User: I'd like to understand what makes a small protein sit well on PhoB, the phosphate regulon transcriptional regulator, here from Bacillota and possibly only one domain of it. These are the sequences.
Target, PhoB: MVRIEAVLRRTASRCGKLTFTGLTIKPAKGEAQVDGAPLELTNFEFRLLHMFMQHPGQILSRTQILDTIYENNEKAVTERTIDVHIKNLREKIKEKTPKDYIQTVRGMGYKFAAN
Starting binder, 72 residues: HEIIIAVGKDYIIVRIEDGEVTATAYFLTADGEVPPIEITVDAEDADQEFIAEMIAFLLEIIENFRKAREAQ

Backbone model:
């Protein structure tokens, strides 16, 4: 969403942060941390996390995730790689906290929430 | 100083305190399943337009949550 990106870009330029229950990102620096511990994310993993934080409590199918992250003209093949990227993101978070922020909903997709 | 913006049972609180502006969305209709989401920025960096954009950002997140519930 153009307005959402504009807010995040201005937060980035002013060293702002976005927080969801111990999970914090600073878009200006491309930094993420959980419970005070830094997360070493790839560019794509950061984009996934950033997207998930904008849809809390929503069950997102793989197609919905791709449509939200990519503009039109994206390859259909990326649906198969999305699971790998989400798995890698979840593993990096799990190294730092027992909290499970990105949850698999069998047969439906993924949900961003904390339990 | 606080501003409260109600969206049904959900709400946004904007606070200006201790040199920071904090806007927090509370998802009370989620019954604890979705914790609050918060934007924090240094108050010296936040003019009225930026605060309005922070609110608009959180309103869109609440609307996305509301739409997802109706589809389920």
């Amino acid at each position: 969403m153009v307005r959402i990106e504009a807010v995040l870009r201005r937060t980035a330029s002013r060293c702002g942060k976005l927080t969801f229950t111990g999970l914090t990102i600073k878009p200006a620096k491309g930094e993420a941390q959980v419970d005070g511990a830094p997360l070493e994310l790839t560019n794509f993993e950061f984009r996934l996390l950033h997207m998930f934080m904008q849809h809390p409590g929503q069950i997102l199918s793989r197609t919905q995730i791709l449509d939200t992250i990519y503009e039109n003209n994206e390859k259909a093949v990326t649906e198969r790689t999305i699971d790998v990227h989400i798995k890698n993101l979840r593993e990096k978070i799990k190294e730092k906290t027992p909290k499970d922020y990105i949850q698999t909903v069998r047969g439906m997709g993924y949900k961003f929430a904390a339990n | 100083h606080e501003i409260i913006i109600a969206v049904g049972k959900d709400y946004i609180i904007v606070r200006i305190e201790d040199g920071e502006v904090t806007a927090t969305a509370y998802f009370l209709t989620a019954d604890g399943e979705v914790p609050p989401i918060e934007i924090t920025v240094d108050a010296e960096d936040a003019d009225q337009e930026f605060i309005a954009e922070m609110i608009a950002f959180l309103l869109e997140i609440i609307e996305n949550f509301r739409k997802a519930r109706e589809a389920q």
How does the starting design sit?

Reply: It lays one strand and one long helix against the target. Along the strand, binder Val34, Pro35 and Ile37 meet the target's Phe20 and its neighbours, while the backbones of binder Glu38 and Thr40 hydrogen-bond with those of target Thr19 and Lys17. On the helix, binder Phe57 sits among target Val7, Leu8, Leu18 and Gln54, binder Ile61 rests on target Gln54 and Pro56, and binder Glu53 and Glu60 form salt bridges with target Arg10 and Arg3. All of this, structures and binding effects alike, is computed and would need experiments to confirm it.

User: Take Glu38 to Phe with Asp45 to Glu. Glu38 shares a backbone hydrogen bond with target Thr19, and Asp45's backbone bonds to target Arg14. Would you anticipate this variant binding the target less well than the baseline?

Reply: Yes, weaker binding is predicted, so the baseline stays as it was. The model no longer settles on a clear placement for the pair, so no new contacts can be read. Phe is bulky and greasy where Glu was charged, which may not suit this edge, but the two swaps can't be told apart.

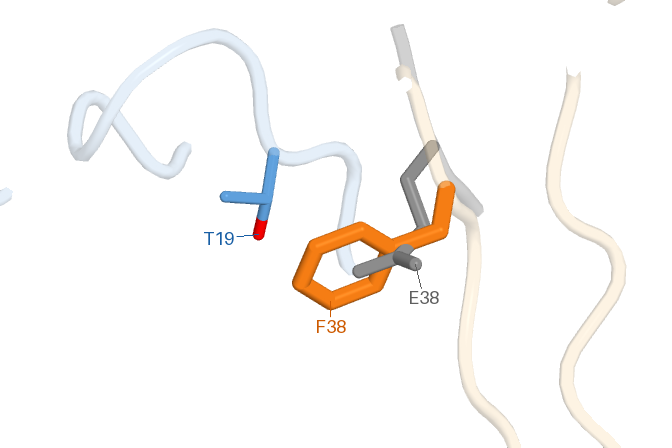
Glu38 to Phe, with the old side chain in gray, the new one in orange and target Thr19 in blue. Here and below, any dashes link polar atoms that lie close in one sampled model; the text counts only contacts that most of the models share.

User: Next, four swaps together: Val34 to Ile, Asp45 to Tyr, Phe57 to Leu and Ile61 to Asn. Val34 touches target Phe20 and Pro56, and the other three have the contacts you've described. Could that cost the binder some of its grip?

Reply: Yes, the grip is predicted to loosen, and none of the four is kept. Again there is no dependable placement to inspect. Asn61 would put a polar side chain where a greasy one met target Pro56, a plausible cost, but nothing here isolates it from the other three.

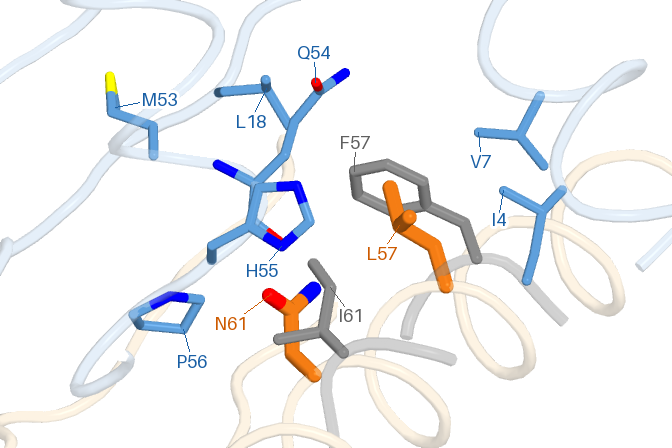
Phe57 to Leu and Ile61 to Asn, beside target Ile4, Val7, Leu18, Met53, Gln54, His55 and Pro56.

User: Now a single swap, Ile37 to Tyr. Ile37 lies on target Leu18, Phe20 and Met53. Quick question: does it make the binder bind better?

Reply: Yes, predicted binding goes up, and Tyr37 joins the baseline. It keeps all three of those contacts, and its side chain adds a hydrogen bond to the backbone of target Met53. That likely explains the gain: an aromatic ring for the greasy patch, plus a hydroxyl for a polar partner. It outweighs a few contacts lost nearby, such as binder Val34 on target Pro56.

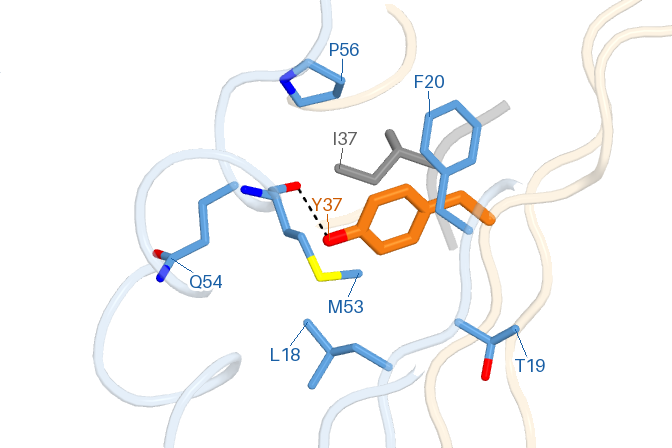
Ile37 to Tyr, beside target Leu18, Thr19, Phe20, Met53, Gln54 and Pro56.

User: Staying on that strand, Glu38 to Thr and Thr40 to Val. Glu38 still pairs with target Thr19, while Thr40 bonds through its backbone to target Gly16 and Lys17 and touches Lys17. Does this leave binding intact?

Reply: It does more than that: binding is predicted to improve, and both swaps are carried forward. Thr38 and Val40 keep every one of those contacts, and binder Pro35 regains target Phe20. So the contacts explain little of the gain, and the credit can't be divided between the two.

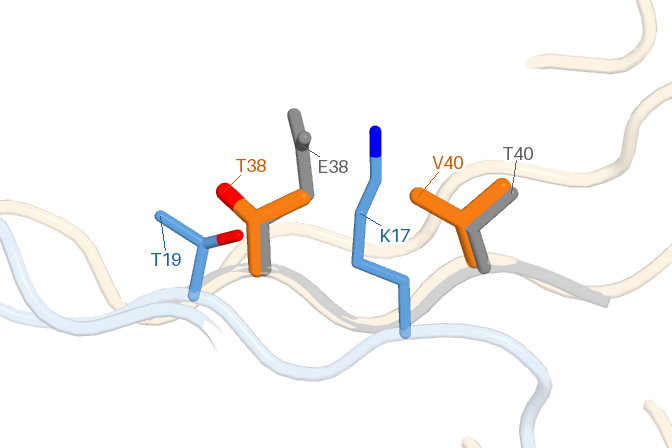
Glu38 to Thr and Thr40 to Val, beside target Lys17 and Thr19.

User: On the helix, Glu49 to Arg with Ala56 to Ser. Glu49 has no steady contact with the target, and Ala56 only grazes target Leu8. Does the predicted affinity survive?

Reply: No, it drops sharply in the prediction, and the baseline is unchanged. Yet Arg49 still reaches nothing and Ser56 still only grazes Leu8. Elsewhere, binder Tyr37 gains target Pro56 while binder Val34 loses target Phe20. Those small shifts don't account for so large a fall.

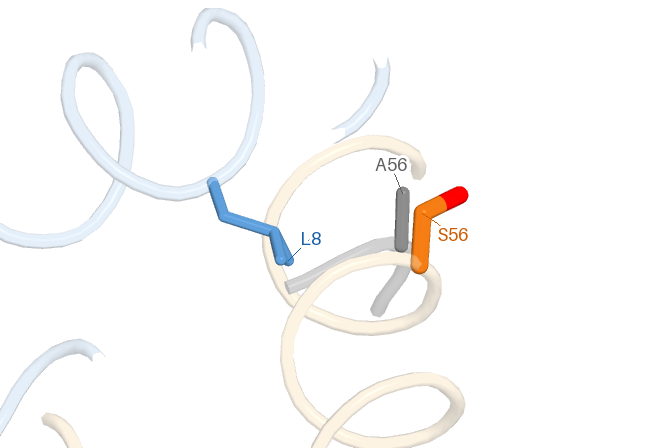
Ala56 to Ser, beside target Leu8.

User: Then Pro36 to Leu with Phe57 to Ser. Pro36 brushes target Thr19, Phe20 and Thr21, and in the current baseline Phe57 lies on target Leu8, Ala12 and Gln54. Is predicted binding lower or higher afterwards?

Reply: Higher, so Leu36 and Ser57 enter the baseline. The binder shifts its pose. Leu36 now covers target Phe20 and shares a backbone hydrogen bond with target Thr21, while Ser57's side chain bonds to the backbone of target Ile4. Leucine's greasy side chain probably suits Phe20, though the new pose and the paired swap leave the credit shared. Binder Glu53 also regains its salt bridge with target Arg10.

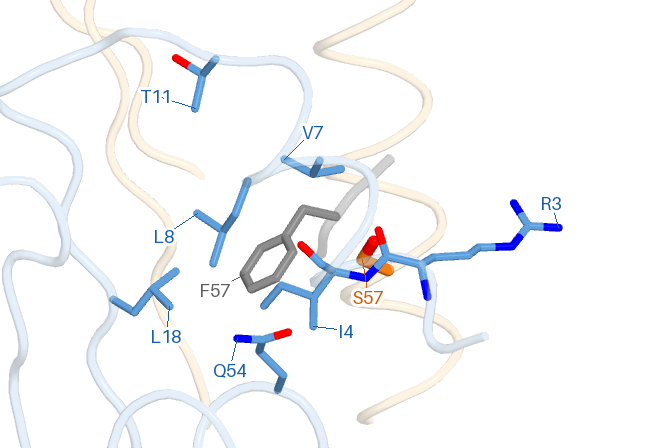
Phe57 to Ser, beside target Arg3, Ile4, Val7, Leu8, Thr11, Leu18 and Gln54.

User: What about Asp45 to Glu again, now with Glu60 to Tyr? In this pose Asp45 has no steady contact, and Glu60 barely reaches target Arg3. Would you anticipate weaker binding than the baseline?

Reply: No, comparable binding is predicted, and neither swap is adopted. Tyr60 does find partners: it lies on target Ile4, Glu5 and Leu8 and hydrogen-bonds to Glu5 and Gln58. Glu45 merely grazes target Arg14. The added contacts bring no predicted gain, and they don't show why.

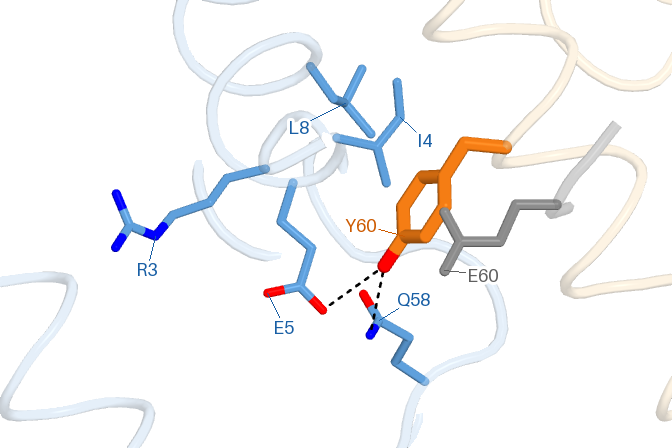
Glu60 to Tyr, beside target Arg3, Ile4, Glu5, Leu8 and Gln58.

User: Could Ile39 to Ser and Ile61 to Met cost the binder some grip? Ile39 touches target Leu18, and Ile61 touches target Pro56.

Reply: Yes, a great deal of it, by prediction, and the baseline keeps both isoleucines. The model finds no trustworthy placement for the variant. Ser39 is small and polar where a greasy side chain met Leu18, which may contribute, but Met61 changed at the same time.

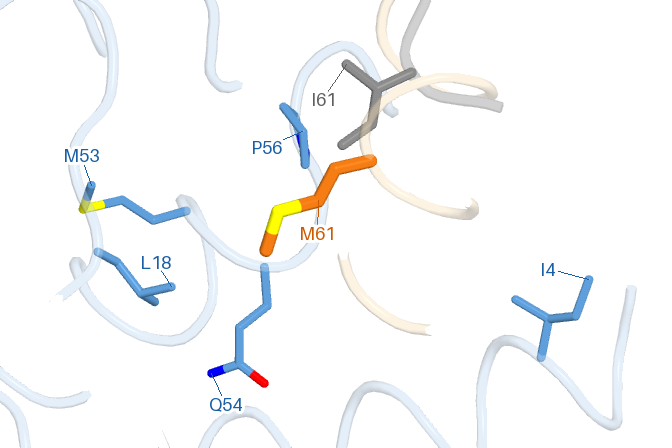
Ile61 to Met, beside target Ile4, Leu18, Met53, Gln54 and Pro56.

User: Another set of four: Tyr37 to Phe, Glu53 to Asn, Glu60 to Asp and Phe65 to Tyr. Tyr37 now touches target Ile4, Phe20, Met53 and Pro56 and bonds to Met53's backbone. Glu53 has its salt bridge with target Arg10, Glu60 grazes target Arg3, and Phe65 covers target Phe20, Pro56 and Gly57. Does the set make the binder bind better?

Reply: No, it is predicted to bind far worse, and all four are dropped. The pose is too uncertain to read. Two losses follow from chemistry alone, though: Phe37 has no hydroxyl for the bond to Met53, and neutral Asn53 can't form a salt bridge with Arg10. How much each matters is unresolved.

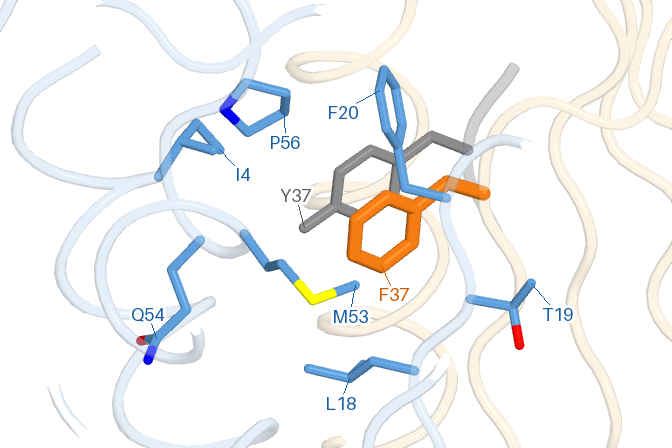
Tyr37 to Phe, beside target Ile4, Leu18, Thr19, Phe20, Met53, Gln54 and Pro56.

User: Does Leu36 to Gln with Phe65 to Ile leave binding intact? Leu36 covers target Phe20 and pairs with target Thr21, and Phe65 has the three contacts just listed.

Reply: No, the prediction is weaker binding, so Leu36 and Phe65 remain. Gln36 keeps the backbone bond to Thr21 but loses Phe20, and Ile65 keeps only Pro56. Both positions give up contact with target Phe20, a likely shared cause. Binder Asn64 gains target Gln58, without rescuing the variant.

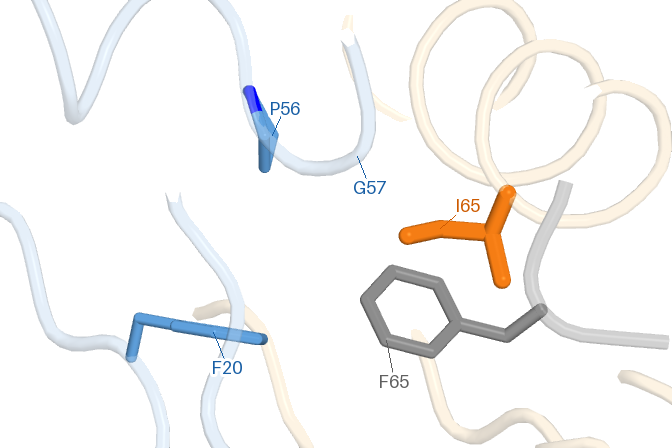
Phe65 to Ile, beside target Phe20, Pro56 and Gly57.

User: One swap on its own: Val40 to Gly. Val40 bonds through its backbone to target Lys17, and its side chain rests there too. Does the affinity hold?

Reply: No, it is predicted to drop, and Val40 stays. Gly40 still makes backbone bonds, to target Gly16 and Lys17, but has no side chain to lay on Lys17, which is probably the cost. Binder Tyr37 also loses target Met53. A new salt bridge from binder Glu20 to Lys17 doesn't make up the difference.

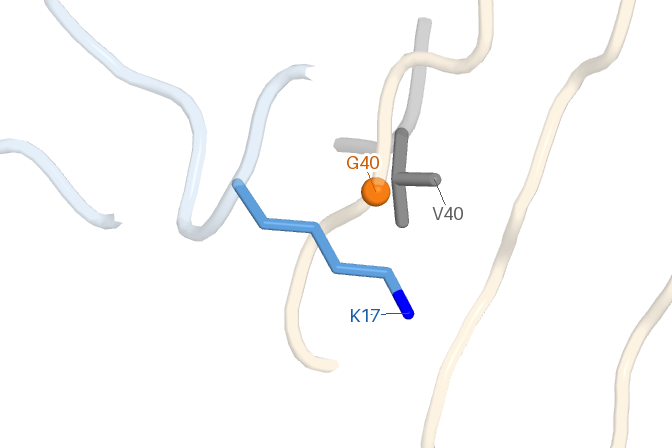
Val40 to Gly, beside target Lys17.

User: And Tyr37 to Met alone, with Tyr37 holding the contacts we went through for the Phe swap? Is predicted binding lower or higher?

Reply: Lower, by a wide margin, so Tyr37 stays. Met37 still touches target Phe20 and Pro56 but loses Ile4, Met53 and the hydrogen bond to Met53's backbone. Met is greasy enough, but it lacks both the aromatic ring and the hydroxyl, the likeliest reason for the fall.

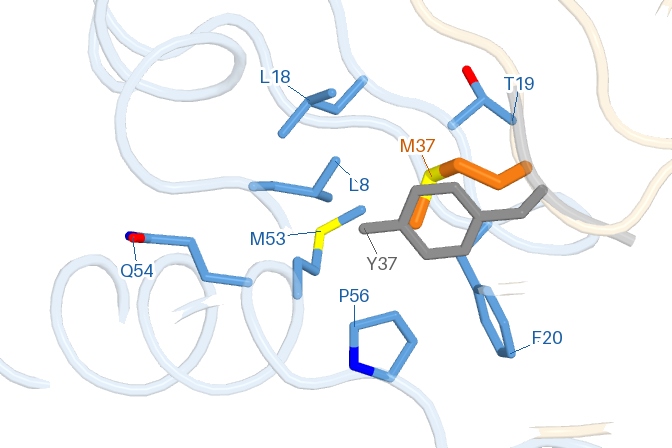
Tyr37 to Met, beside target Leu8, Leu18, Thr19, Phe20, Met53, Gln54 and Pro56.

User: Now Ile39 to Leu with Leu59 to Arg. Ile39 touches target Leu18, and Leu59 has no steady contact. Would one anticipate poorer binding than the baseline?

Reply: No, better binding is predicted, and both swaps are carried forward. Leu39 moves from Leu18 to target Leu8 and Cys15, while Arg59 still touches nothing steadily. Nearby, binder Asp45's backbone again bonds to target Arg14. A greasy residue at 39 fits these neighbours, but Arg59's share is unknown.

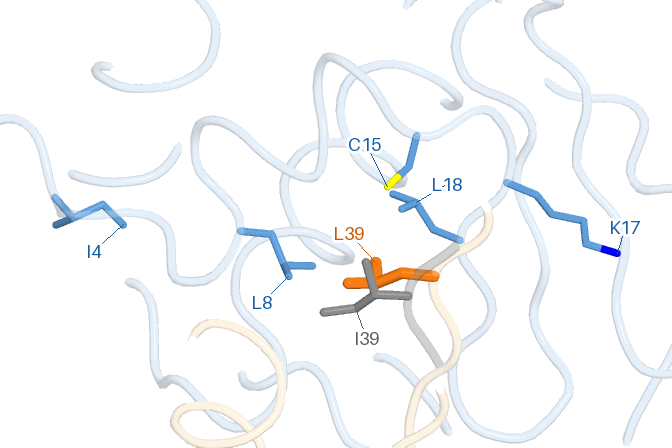
Ile39 to Leu, beside target Ile4, Leu8, Cys15, Lys17 and Leu18.

User: Four more: Tyr11 to Arg, Glu60 to Pro, Glu63 to Arg and Asn64 to Arg. Tyr11 and Glu63 have no steady contacts, Glu60 lies on target Val7, and Asn64 grazes Val7. Could these cost the binder some grip?

Reply: No, the grip is predicted to tighten, and all four join the baseline. Arg64's side chain bonds to the backbone of target Pro56 and lies along Gly57 and Gln58. Pro60 trades Val7 for target Ile4, and binder Phe65 adds target Ala113. Arg11 and Arg63 touch nothing steadily. Arg64's longer, polar reach is a plausible contributor, not a proven one.

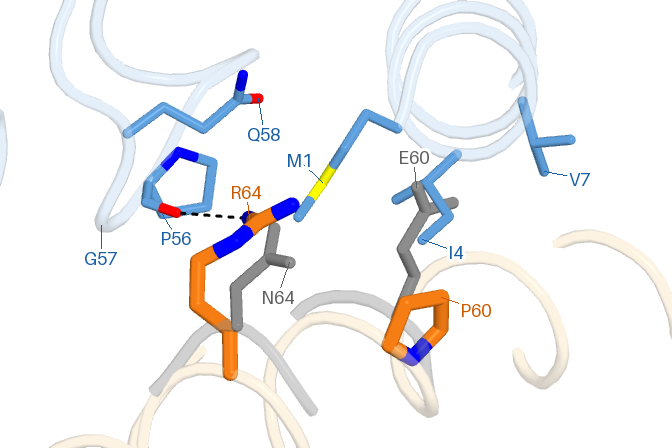
Glu60 to Pro and Asn64 to Arg, beside target Met1, Ile4, Val7, Pro56, Gly57 and Gln58.

User: Suppose Tyr37 to Met comes back, this time with Thr38 to Glu. Tyr37 now touches target Phe20, Met53 and Pro56 and bonds to Met53's backbone, and Thr38 pairs with target Thr19. Does that improve binding?

Reply: No, it is predicted to bind worse, and the baseline is untouched. Met37 reaches target Leu18 and Phe20 but again loses Met53 and the hydrogen bond. Glu38 keeps its backbone bond to Thr19. The loss fits what Met37 did alone, though Glu38 may add to it.

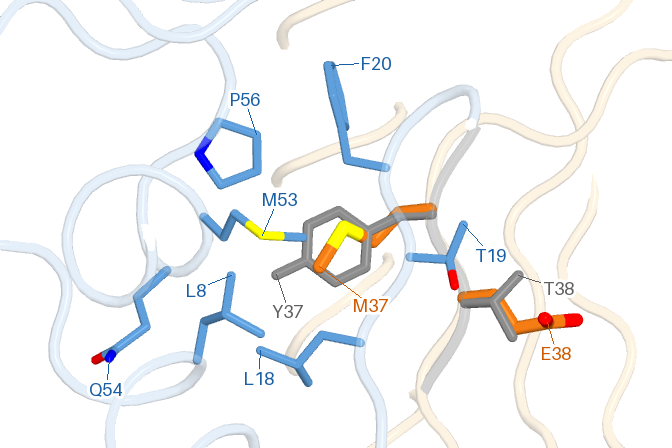
Tyr37 to Met and Thr38 to Glu, beside target Leu8, Leu18, Thr19, Phe20, Met53, Gln54 and Pro56.

User: Does Phe65 to Val, by itself, leave binding intact? Phe65 covers target Phe20, Pro56, Gly57 and Ala113.

Reply: No, predicted binding is badly impaired, and Phe65 stays. Val65 keeps no steady contact with the target. Its side chain is greasy but much smaller, probably too small to fill the space Phe occupied.

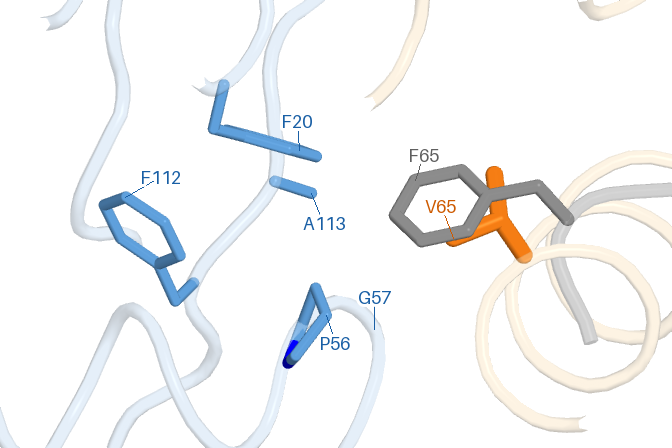
Phe65 to Val, beside target Phe20, Pro56, Gly57, Phe112 and Ala113.

User: Finally, Gln48 to Pro with Ile61 to Val. Gln48 touches nothing steadily, and Ile61 lies on target Leu8 and Pro56. Is the affinity intact?

Reply: Yes, it is predicted to be about the same, so the baseline keeps Gln48 and Ile61. Val61 holds Pro56 but lets go of Leu8, while binder Leu39 picks up target Ala12. Val is a slightly smaller greasy residue, which may be why so little changes.

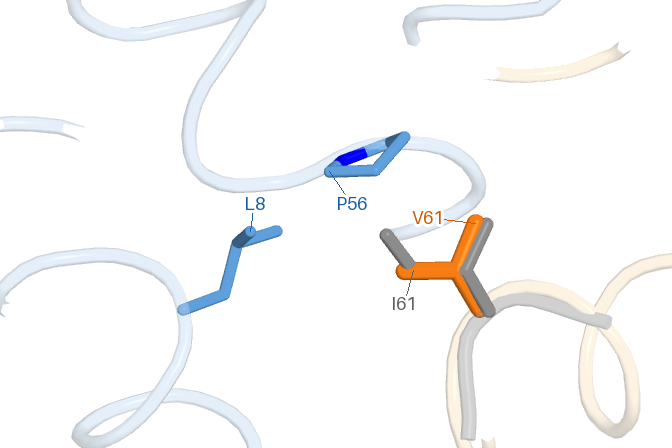
Ile61 to Val, beside target Leu8 and Pro56.

User: Which design comes out best overall, then?

Reply: The baseline as it stood after the four-swap variant that brought in Arg64. It is predicted to bind far better than the starting design, with a confidently modelled interface.
Best design: HEIIIAVGKDRIIVRIEDGEVTATAYFLTADGEVPLYTLVVDAEDADQEFIAEMIASLRPIIRRFRKAREAQ

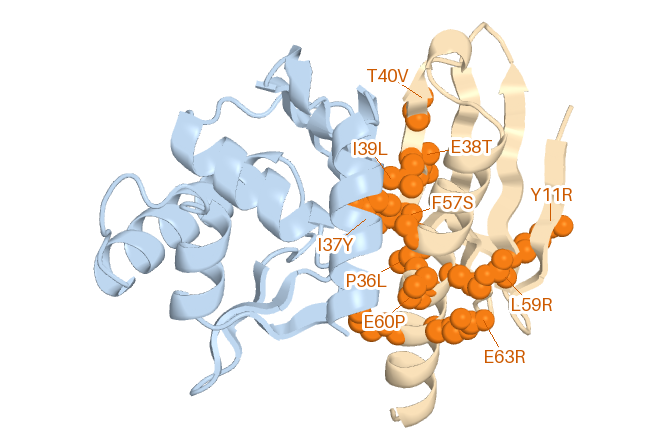
The whole complex, with the target in pale blue, the binder in pale orange and the side chains that differ from the start as orange spheres.

User: So what does this target want from a binder?

Reply: The predictions favor a strand along target residues 15 to 21 and a helix that closes over target Phe20 and Pro56. The clearest lessons come from swaps made alone. Position 37 wants Tyr, an aromatic ring with a hydroxyl that reaches Met53's backbone; Ile was weaker and Met much weaker. Position 65 wants the full size of Phe, since Val lost its contacts, and the variants carrying Ile or Tyr there also fell. Position 40 needs a side chain to lie on Lys17, so Gly is a poor choice.

Other preferences are less certain because swaps came together. Leu at 36 and 39 suits greasy neighbours, and the variants with Gln36 or Ser39 did worse. Thr38 serves well beside Thr19, but its backbone bond also forms with Glu. At 61, Ile is a sound choice and Val looks tolerable, while Asn and Met appeared only in weaker variants. Ser57, Pro60 and Arg64 all arrived in improved groups, with Arg64 making the most visible new contacts.

What to avoid is trimming or polarizing the greasy residues that cover Phe20, or giving up Tyr37's hydroxyl. Counting contacts isn't enough either: Tyr60 added several for no predicted gain, and Arg49 with Ser56 did great predicted harm that the contacts never explained.